# An antibody Fv against an Alcaligenaceae thioredoxin-family protein

The starting design is an antibody Fv whose heavy chain (HC) and light chain (LC) both rest against the target, an Alcaligenaceae protein of the thiol-disulfide isomerase and thioredoxin family. All structures and outcomes here are computed predictions, not experimental measurements.

Target sequence: MPVYTPVSAPAATLAAADAPPSLVVCYCAEWCGTCREYLPPFEALSARHPEYRFAWVDIEEHPELLGDEDVENFPTVLVVREGTPLFYGTLLPHIGHLERLLQAGTPMQSGQPLPDIDALVRSLPAPQDLAGA

Starting design: VH: EVQLVESGGVVVQPGGSLRLSCAASGFTFGSLMMSWVRQAPGKGLEWVSLISPSGSSIYYADSVKGRFTISRDNSKNSLYLQMSSLRAEDTALYYCASDYYFLEEELFDLEPVWGKGTTVTVSS VL: DIQMTQSPSSLSASVGDRVTITCQASQVIYFFLNWYQQKPGKAPKLLIYDADDLATGVPSRFSGSGSGTDFTFTISSLQPEDIATYYCQQMGSYSHTFGPGTKVDIK

A model of the two together, with the target as the first chain:
């Protein structure tokens, strides 16, 4: 189940010359019952979409990854495809809505302040680092 | 047989309180988001409140915030709406309705379940 | 709360006519929009979910389209049993707001 979590000592700089990121990031909190119920279907979705790197960010453990904007409702999800942000906002905990967003590939229709995507990428383990376990 | 049955609607004076109940049967109640929706006589549908399966996330329409409290008891397959500070504009037929499951396979195939409603009349 | 509008508020059409109803959200809701049918004295019935997906058992003459803020509901060939009020409902936030409804009658 390759759902990634941020590491405590992220890389100091952006990874060299890799392809533009494709990310699905869920921002949640451990005390949120909706978050705990959303995690299993989120993990199952990650298995069906290997073109994306799925990540789970606990907002209390990693508040620095939220950028300047508070997360007030859960789940809050960021979708980036090949470097292009497709969605950032609160979703209902209906995993089919997220899957449809991933399949559509349509950019956001209205602007929203985004988290720092480069900081997110730097904070996530590389896929090969997890495979070495 | 999948059912939602509302009860508790009566005539009540302005400023009064009332508790509505909704009993579920024939499906897994504890895995559903649940909502109350009302319809004033001759008017359209108005969403009132939503509660998550565990009860940990609760949302209200602006028109009822601070006056209504949604709750659930999963051991009794029951949803509740505690209404206080009732106003004439709260007069309506109140529906209990199921909402989306978290689990993918249940959600795609499941039609929302609606009750027949219970009538609340706020009249002096 | 996200505000929803519908047009028209009512319409009359002949059997076999194409009927179109529009719905607009006050902010972007992507494709998170449902369409309901309500006949007098009955609970609402889901027809379309997620803007364009037909609910189980619903006749194919019903369809939906749109995304973002602008959505369209269509009955390709109106039947007598389609006399009802039709509501859109946004699902883009936890405040699942309904549109004001469109009453459809047969001439």
């Amino acid at each position: 189940m390759p759902v990634y979590t941020p590491v405590s000592a992220p890389a100091a700089t952006l990874a060299a010359a890799d392809a533009p990121p494709s990310l699905v990031v869920c921002y949640c909190a451990e005390w949120c019952g909706t978050c705990r119920e959303y995690l299993p279907p989120f993990e199952a979705l990650s298995a069906r979409h290997p073109e994306y790197r799925f990540a789970w960010v606990d907002i209390e453990e990693h508040p620095e990854l939220l950028g300047d904007e508070d997360v007030e409702n859960f789940p809050t999800v960021l979708v980036v495809r090949e470097g292009t942000p497709l969605f950032y906002g609160t979703l209902l905990p209906h995993i089919g809505h997220l899957e449809r967003l991933l399949q559509a590939g349509t950019p956001m229709q209205s602007g929203q302040p985004l988290p720092d995507i480069d900081a997110l990428v730097r904070s996530l383990p590389a896929p090969q680092d997890l495979a070495g376990a | 047989e999948v059912q939602l049955v509302e009860s508790g609607g009566v005539v009540v004076q302005p400023g009064g309180s009332l508790r509505l109940s909704c009993a579920a049967s024939g499906f897994t109640f504890g895995s559903l988001m649940m909502s109350w929706v009302r319809q004033a006589p001759g008017k359209g549908l108005e969403w009132v409140s939503l509660i998550s399966p565990s009860g940990s996330s609760i949302y209200y329409a602006d028109s009822v915030k601070g006056r209504f409290t949604i709750s659930r008891d999963n051991s009794k397959n029951s949803l509740y709406l505690q209404m206080s500070s009732l106003r004439a504009e709260d007069t309506a037929l109140y529906y209990c309705a199921s909402d989306y499951y978290f689990l993918e396979e249940e959600l795609f195939d499941l039609e929302p379940v609606w009750g027949k409603g219970t009538t609340v009349t706020v009249s002096s | 709360d996200i505000q929803m509008t519908q047009s028209p508020s009512s319409l009359s059409a002949s059997v076999g006519d194409r009927v179109t109803i529009t719905c607009q959200a006050s902010q972007v809701i992507y494709f998170f929009l449902n369409w309901y049918q309500q006949k007098p004295g009955k609970a609402p019935k889901l027809l379309i979910y997620d803007a364009d997906d037909l609910a189980t058992g619903v006749p194919s003459r019903f369809s939906g389209s749109g995304s973002g803020t602008d959505f369209t509901f269509t009955i390709s060939s109106l039947q007598p049993e389609d006399i009802a009020t039709y509501y859109c409902q946004q699902m883009g936030s936890y405040s699942h707001t309904f549109g004001p409804g469109t009453k459809v009658d047969i001439k």

Numbering is sequential along each chain, and residues without an HC or LC label belong to the target.

LC Met91, LC Tyr94 and LC His96 gather around target Leu92, while HC Met33 and HC Phe102 meet Pro93. LC Phe31 and LC Phe32 cover helical His97 and Leu101. Nearby, LC Asp52 and LC Asp53 form salt bridges with Arg100. Each round mutates the parent, the best design so far.

## Round 1: HC p.Ser54Asp and LC p.Phe31Glu

Together, these mutations are predicted to impair binding. In the parent, HC Ser54 grazes Gly33 and Glu37, while LC Phe31 lies against His97, Arg100 and Leu101. The variant cannot be placed reliably, but trading that aromatic surface for a charge is a plausible cost.

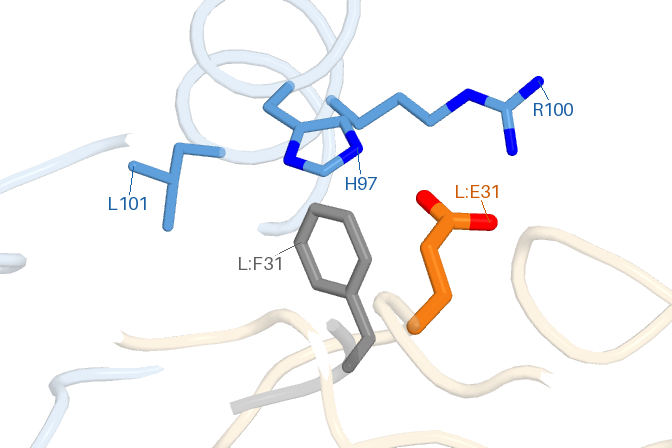
LC p.Phe31Glu beside target His97, Arg100 and Leu101, with the old side chain gray, the new one orange and target residues blue. In every panel, a dashed line is a polar contact in that particular model; the description keeps to bonds found in a majority of the models.

## Round 2: HC p.Met33Val and LC p.Val28Asp

Predicted affinity is far lower. The parent's HC Met33 rests on Pro93, and LC Val28 only brushes Gln109. A shorter, branched valine may not reach the proline, though there is no trustworthy model of this complex to check.

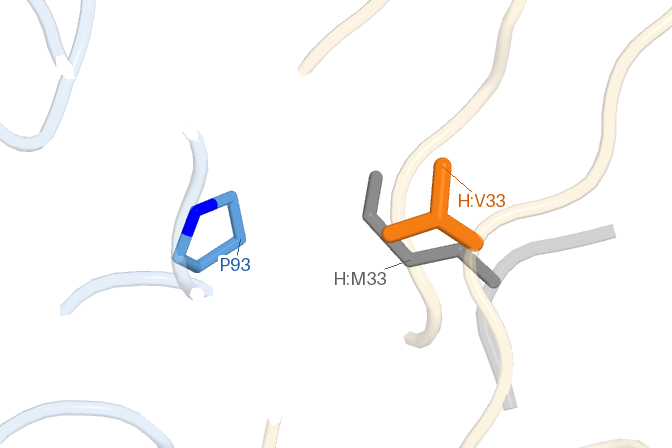
HC p.Met33Val beside target Pro93.

## Round 3: HC p.Leu107Trp and LC p.Tyr94Asn

This pair is predicted to destabilize the complex greatly. In the parent, HC Leu107 has no consistent contact, whereas LC Tyr94 hydrogen-bonds to the Phe74 backbone and covers Leu92 and Pro93. Asparagine is probably too small to do both jobs, but the variant's position is uncertain, and the bulky tryptophan could contribute.

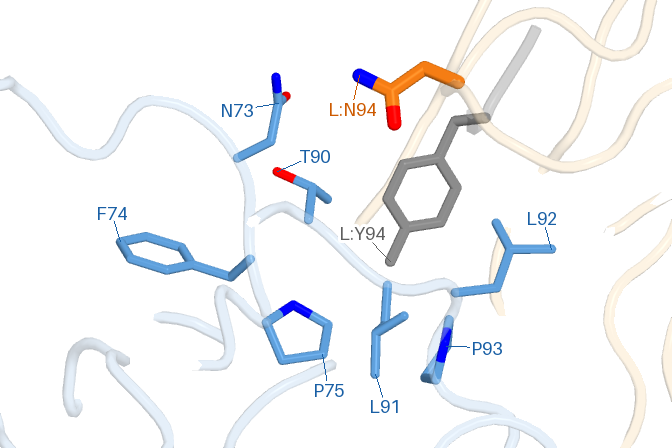
LC p.Tyr94Asn, overlaid on the parent's pose, near target Phe74, Leu92 and Pro93.

## Round 4: HC p.Ser52Asp and HC p.Tyr101Asp

Predicted binding is stronger, and both mutations enter the parent. Where serine only skimmed Thr34, HC Asp52 forms a hydrogen bond, a carboxylate being a good acceptor for a threonine hydroxyl. HC position 101 merely exchanges a faint contact with Pro93 for one with His94. The new bond is the likelier explanation, although neither mutation is tested alone.

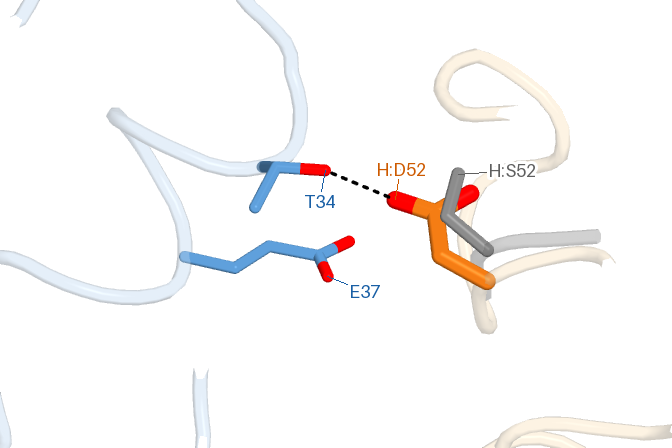
HC p.Ser52Asp with target Thr34 and Glu37.

## Round 5: HC p.Tyr100Arg and LC p.Phe31Trp

The combination is predicted to diminish binding. HC Tyr100 sits against Leu92 and Pro93 in this parent, but arginine only grazes His94. LC Trp31 keeps Arg100 and Leu101 while losing His97, and the hydrogen bond from HC Ser57 to Thr34 disappears. A larger ring does not necessarily cover more of the target.

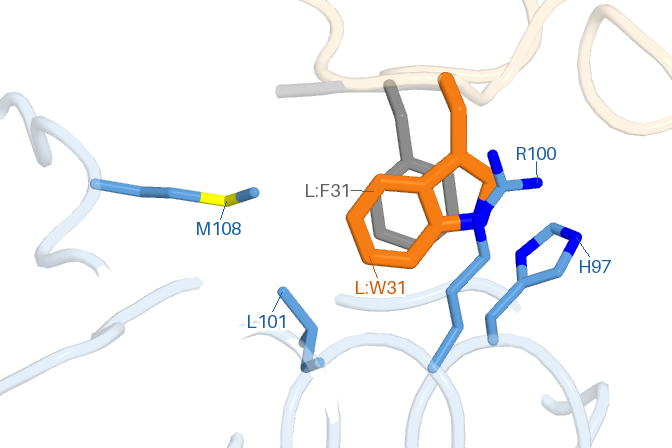
LC p.Phe31Trp near target His97, Arg100 and Leu101.

## Round 6: HC p.Asp52Glu and LC p.Tyr30Trp

Here predicted binding is much weaker. LC Trp30 retains the contact with Phe87 and adds Met108. HC Glu52, however, loses the Thr34 hydrogen bond and lies close to Glu37. One extra methylene may turn a favorable interaction into repulsion between like charges.

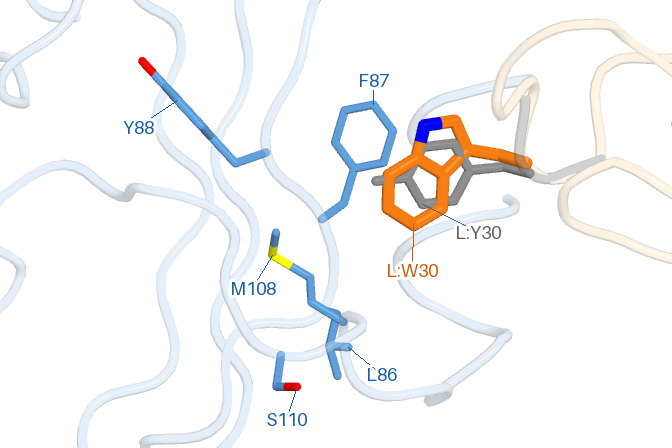
LC p.Tyr30Trp near target Phe87 and Met108.

## Round 7: LC p.Phe31Asn and LC p.Gly92Ser

Predicted affinity is lower than the parent's. LC Asn31 touches and hydrogen-bonds to Arg100 but gives up His97 and Leu101, while LC Ser92, like the glycine, makes only marginal contact. LC Asp50 loses its hydrogen bonds to His97 and Arg100, LC Phe32 shifts from Leu91 to Arg100, and LC Tyr30 gains Ala104. The new contacts apparently cannot repay the losses.

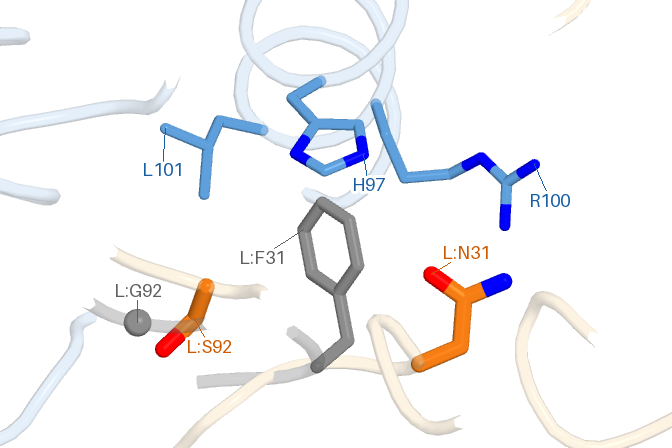
LC p.Phe31Asn and LC p.Gly92Ser with target His97, Arg100 and Leu101.

## Round 8: HC p.Tyr100Phe and HC p.Glu106Tyr

Predicted binding is essentially unchanged, so the parent stays. HC Phe100 keeps Leu92 and Pro93 and adds His94, suggesting that the tyrosine hydroxyl is dispensable. HC position 106 remains peripheral, now brushing Glu99 as well as His94.

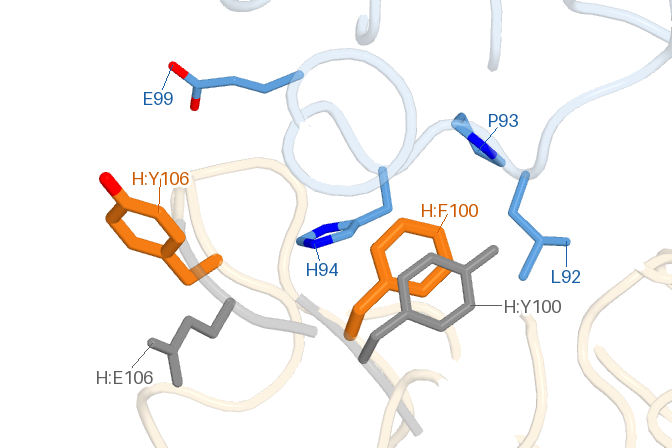
HC p.Tyr100Phe and HC p.Glu106Tyr with target Leu92, Pro93, His94 and Glu99.

## Round 9: HC p.Ser57Gln and LC p.Met91Ile

These mutations are predicted to stabilize the complex, and both are carried forward. HC Gln57 gives up serine's bond to Thr34, instead lying against Phe74 and hydrogen-bonding to its backbone. HC Tyr59 gains a hydrogen bond to Asn73, and LC Ile91 meets Leu92 as methionine did. Glutamine's longer reach may explain the gain, though isoleucine could also fit better.

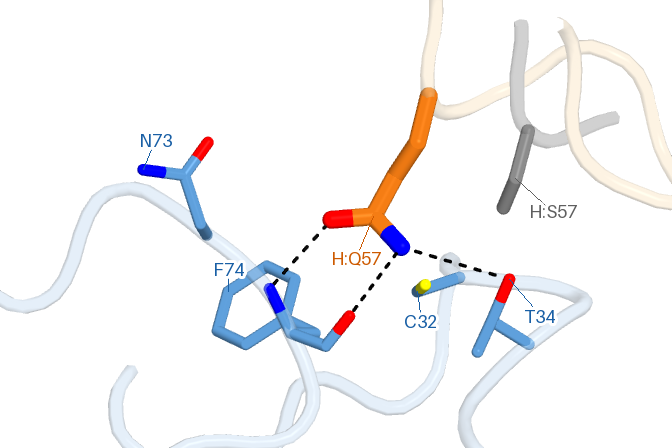
HC p.Ser57Gln near target Thr34, Asn73 and Phe74.

## Round 10: HC p.Tyr100Arg and LC p.Asp53Leu

Predicted affinity holds about level, and neither mutation is kept. HC Arg100 preserves the His94 contact that tyrosine makes in this parent and adds a hydrogen bond to His97. HC Phe102 also gains His94. Meanwhile, LC Leu53 forfeits the salt bridge to target Arg100, so gains and losses may cancel.

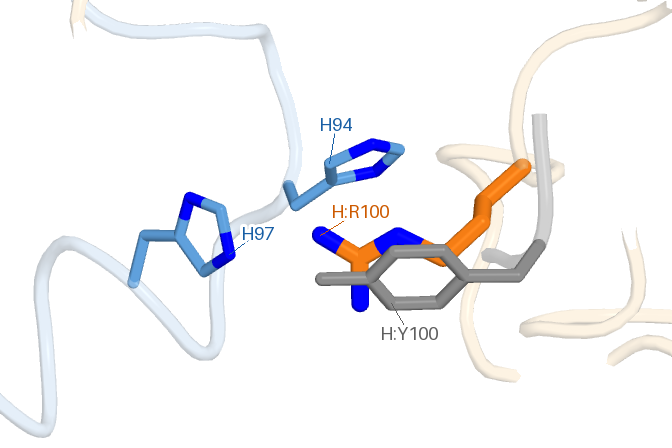
HC p.Tyr100Arg with target His94 and His97.

## Round 11: HC p.Gln57Val and HC p.Tyr100Glu

The pair is predicted to impair binding. Valine's side chain cannot hydrogen-bond, and HC Val57 loses the link to the Phe74 backbone. HC Glu100 scarcely reaches His94, although HC Phe102 picks up that residue, and LC Asp50 no longer presses against His97. Either mutation could be responsible.

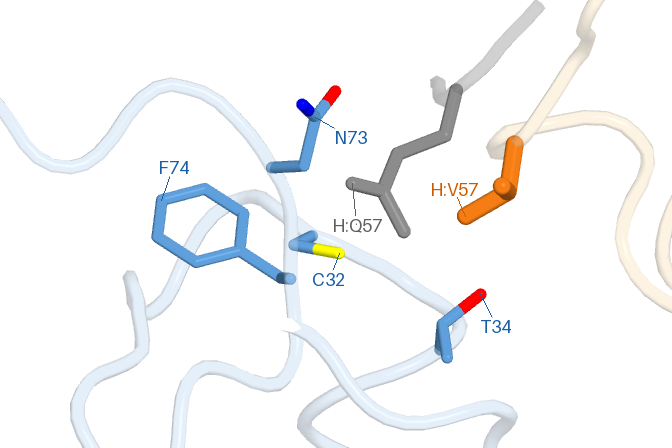
HC p.Gln57Val near target Thr34, Asn73 and Phe74.

## Round 12: LC p.Tyr30Asp and LC p.Tyr94Leu

With both tyrosines replaced, predicted binding is weaker. LC Asp30 retains little of the ring's contact with Phe87. LC Leu94 meets Asn73 and Thr90 but loses Leu92, Pro93 and the Phe74 backbone bond, suggesting that hydrophobicity alone does not suffice there.

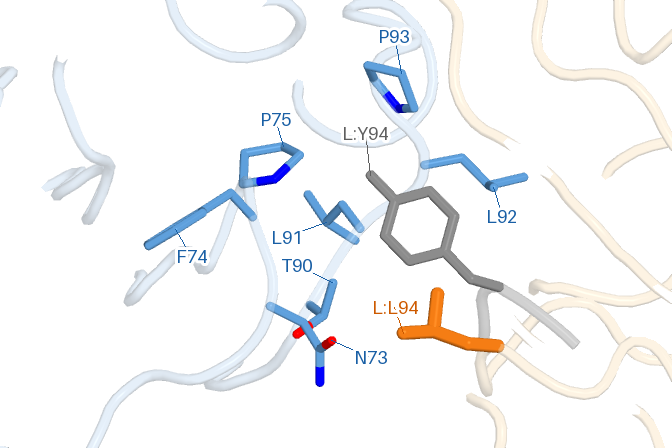
LC p.Tyr94Leu near target Asn73, Phe74, Thr90, Leu92 and Pro93.

## Round 13: HC p.Gln57His and LC p.Tyr94Gln

These mutations are predicted to diminish binding sharply. Both parent residues hydrogen-bond to the Phe74 backbone, so replacing them together may release that loop. The variant has no dependable placement, leaving its contacts unknown.

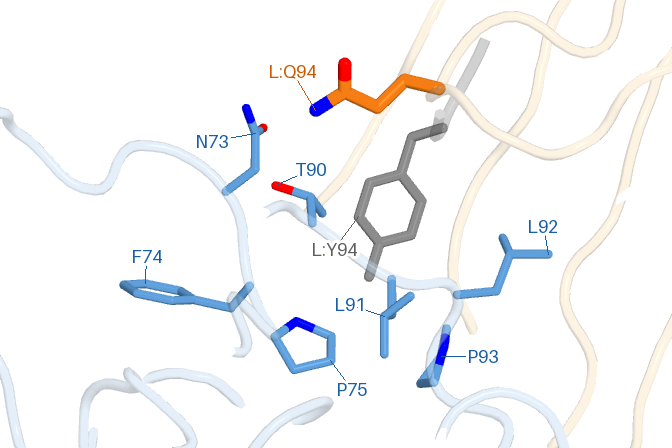
LC p.Tyr94Gln near target Phe74, Leu92 and Pro93.

## Round 14: HC p.Ser54Asp and HC p.Ser56Glu

The two acidic residues are predicted to boost binding, and both are kept. HC Glu56 turns serine's glancing contact with Cys32 into close packing and hydrogen-bonds to the Gly33 backbone, whose amide can donate to a carboxylate. HC position 54, previously without a steady partner, now skims Gly33 and Thr34. Its aspartate also appeared in round 1, which hints that LC p.Phe31Glu caused that loss.

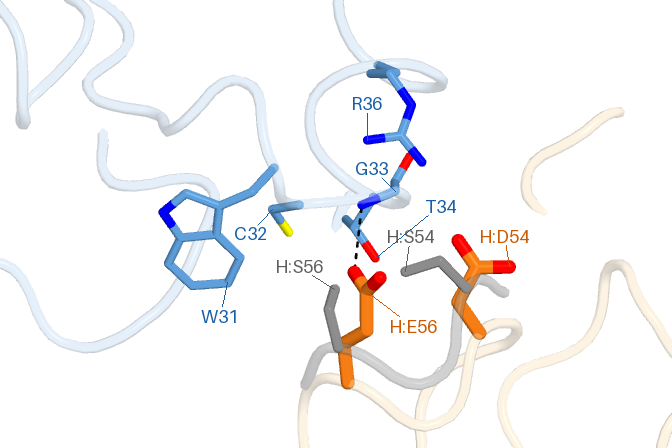
HC p.Ser56Glu and HC p.Ser54Asp near target Cys32, Gly33 and Thr34.

## The resulting design and what the target wants

The best design comes from round 14 and has far higher predicted affinity than the start. It carries p.Ser52Asp, p.Ser54Asp, p.Ser56Glu, p.Ser57Gln and p.Tyr101Asp in HC, and p.Met91Ile in LC.

Final design: VH: EVQLVESGGVVVQPGGSLRLSCAASGFTFGSLMMSWVRQAPGKGLEWVSLIDPDGEQIYYADSVKGRFTISRDNSKNSLYLQMSSLRAEDTALYYCASDYDFLEEELFDLEPVWGKGTTVTVSS VL: DIQMTQSPSSLSASVGDRVTITCQASQVIYFFLNWYQQKPGKAPKLLIYDADDLATGVPSRFSGSGSGTDFTFTISSLQPEDIATYYCQQIGSYSHTFGPGTKVDIK

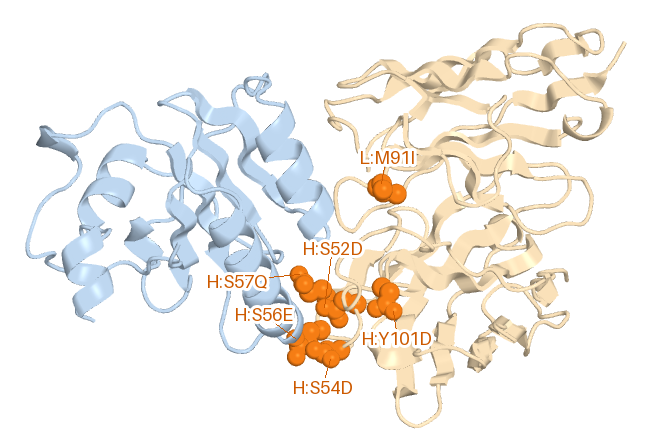
The final complex, with the target pale blue, the binder pale orange and side chains that differ from the start as orange spheres.

The predictions favor keeping the aromatic core: LC Tyr94 spanning the Phe74 backbone, Leu92 and Pro93, and LC Phe31 and LC Phe32 over His97 and Leu101. Hydrophobic side chains at HC 33 and LC 91 flank Leu92, LC Tyr30 covers Phe87, and LC aspartates face target Arg100.

Around this core, they favor polar side chains of suitable length: aspartate at HC 52 for Thr34, glutamate at HC 56 for Gly33, and glutamine at HC 57 for Phe74. HC 100 appears more tolerant, accepting phenylalanine or, in one setting, arginine.

Because mutations come in pairs, individual effects remain inferences. With that caution, the predictions argue against replacing LC Tyr94 or LC Phe31, shortening HC Met33 or HC Gln57, and extending the acid at HC 52 toward target Glu37.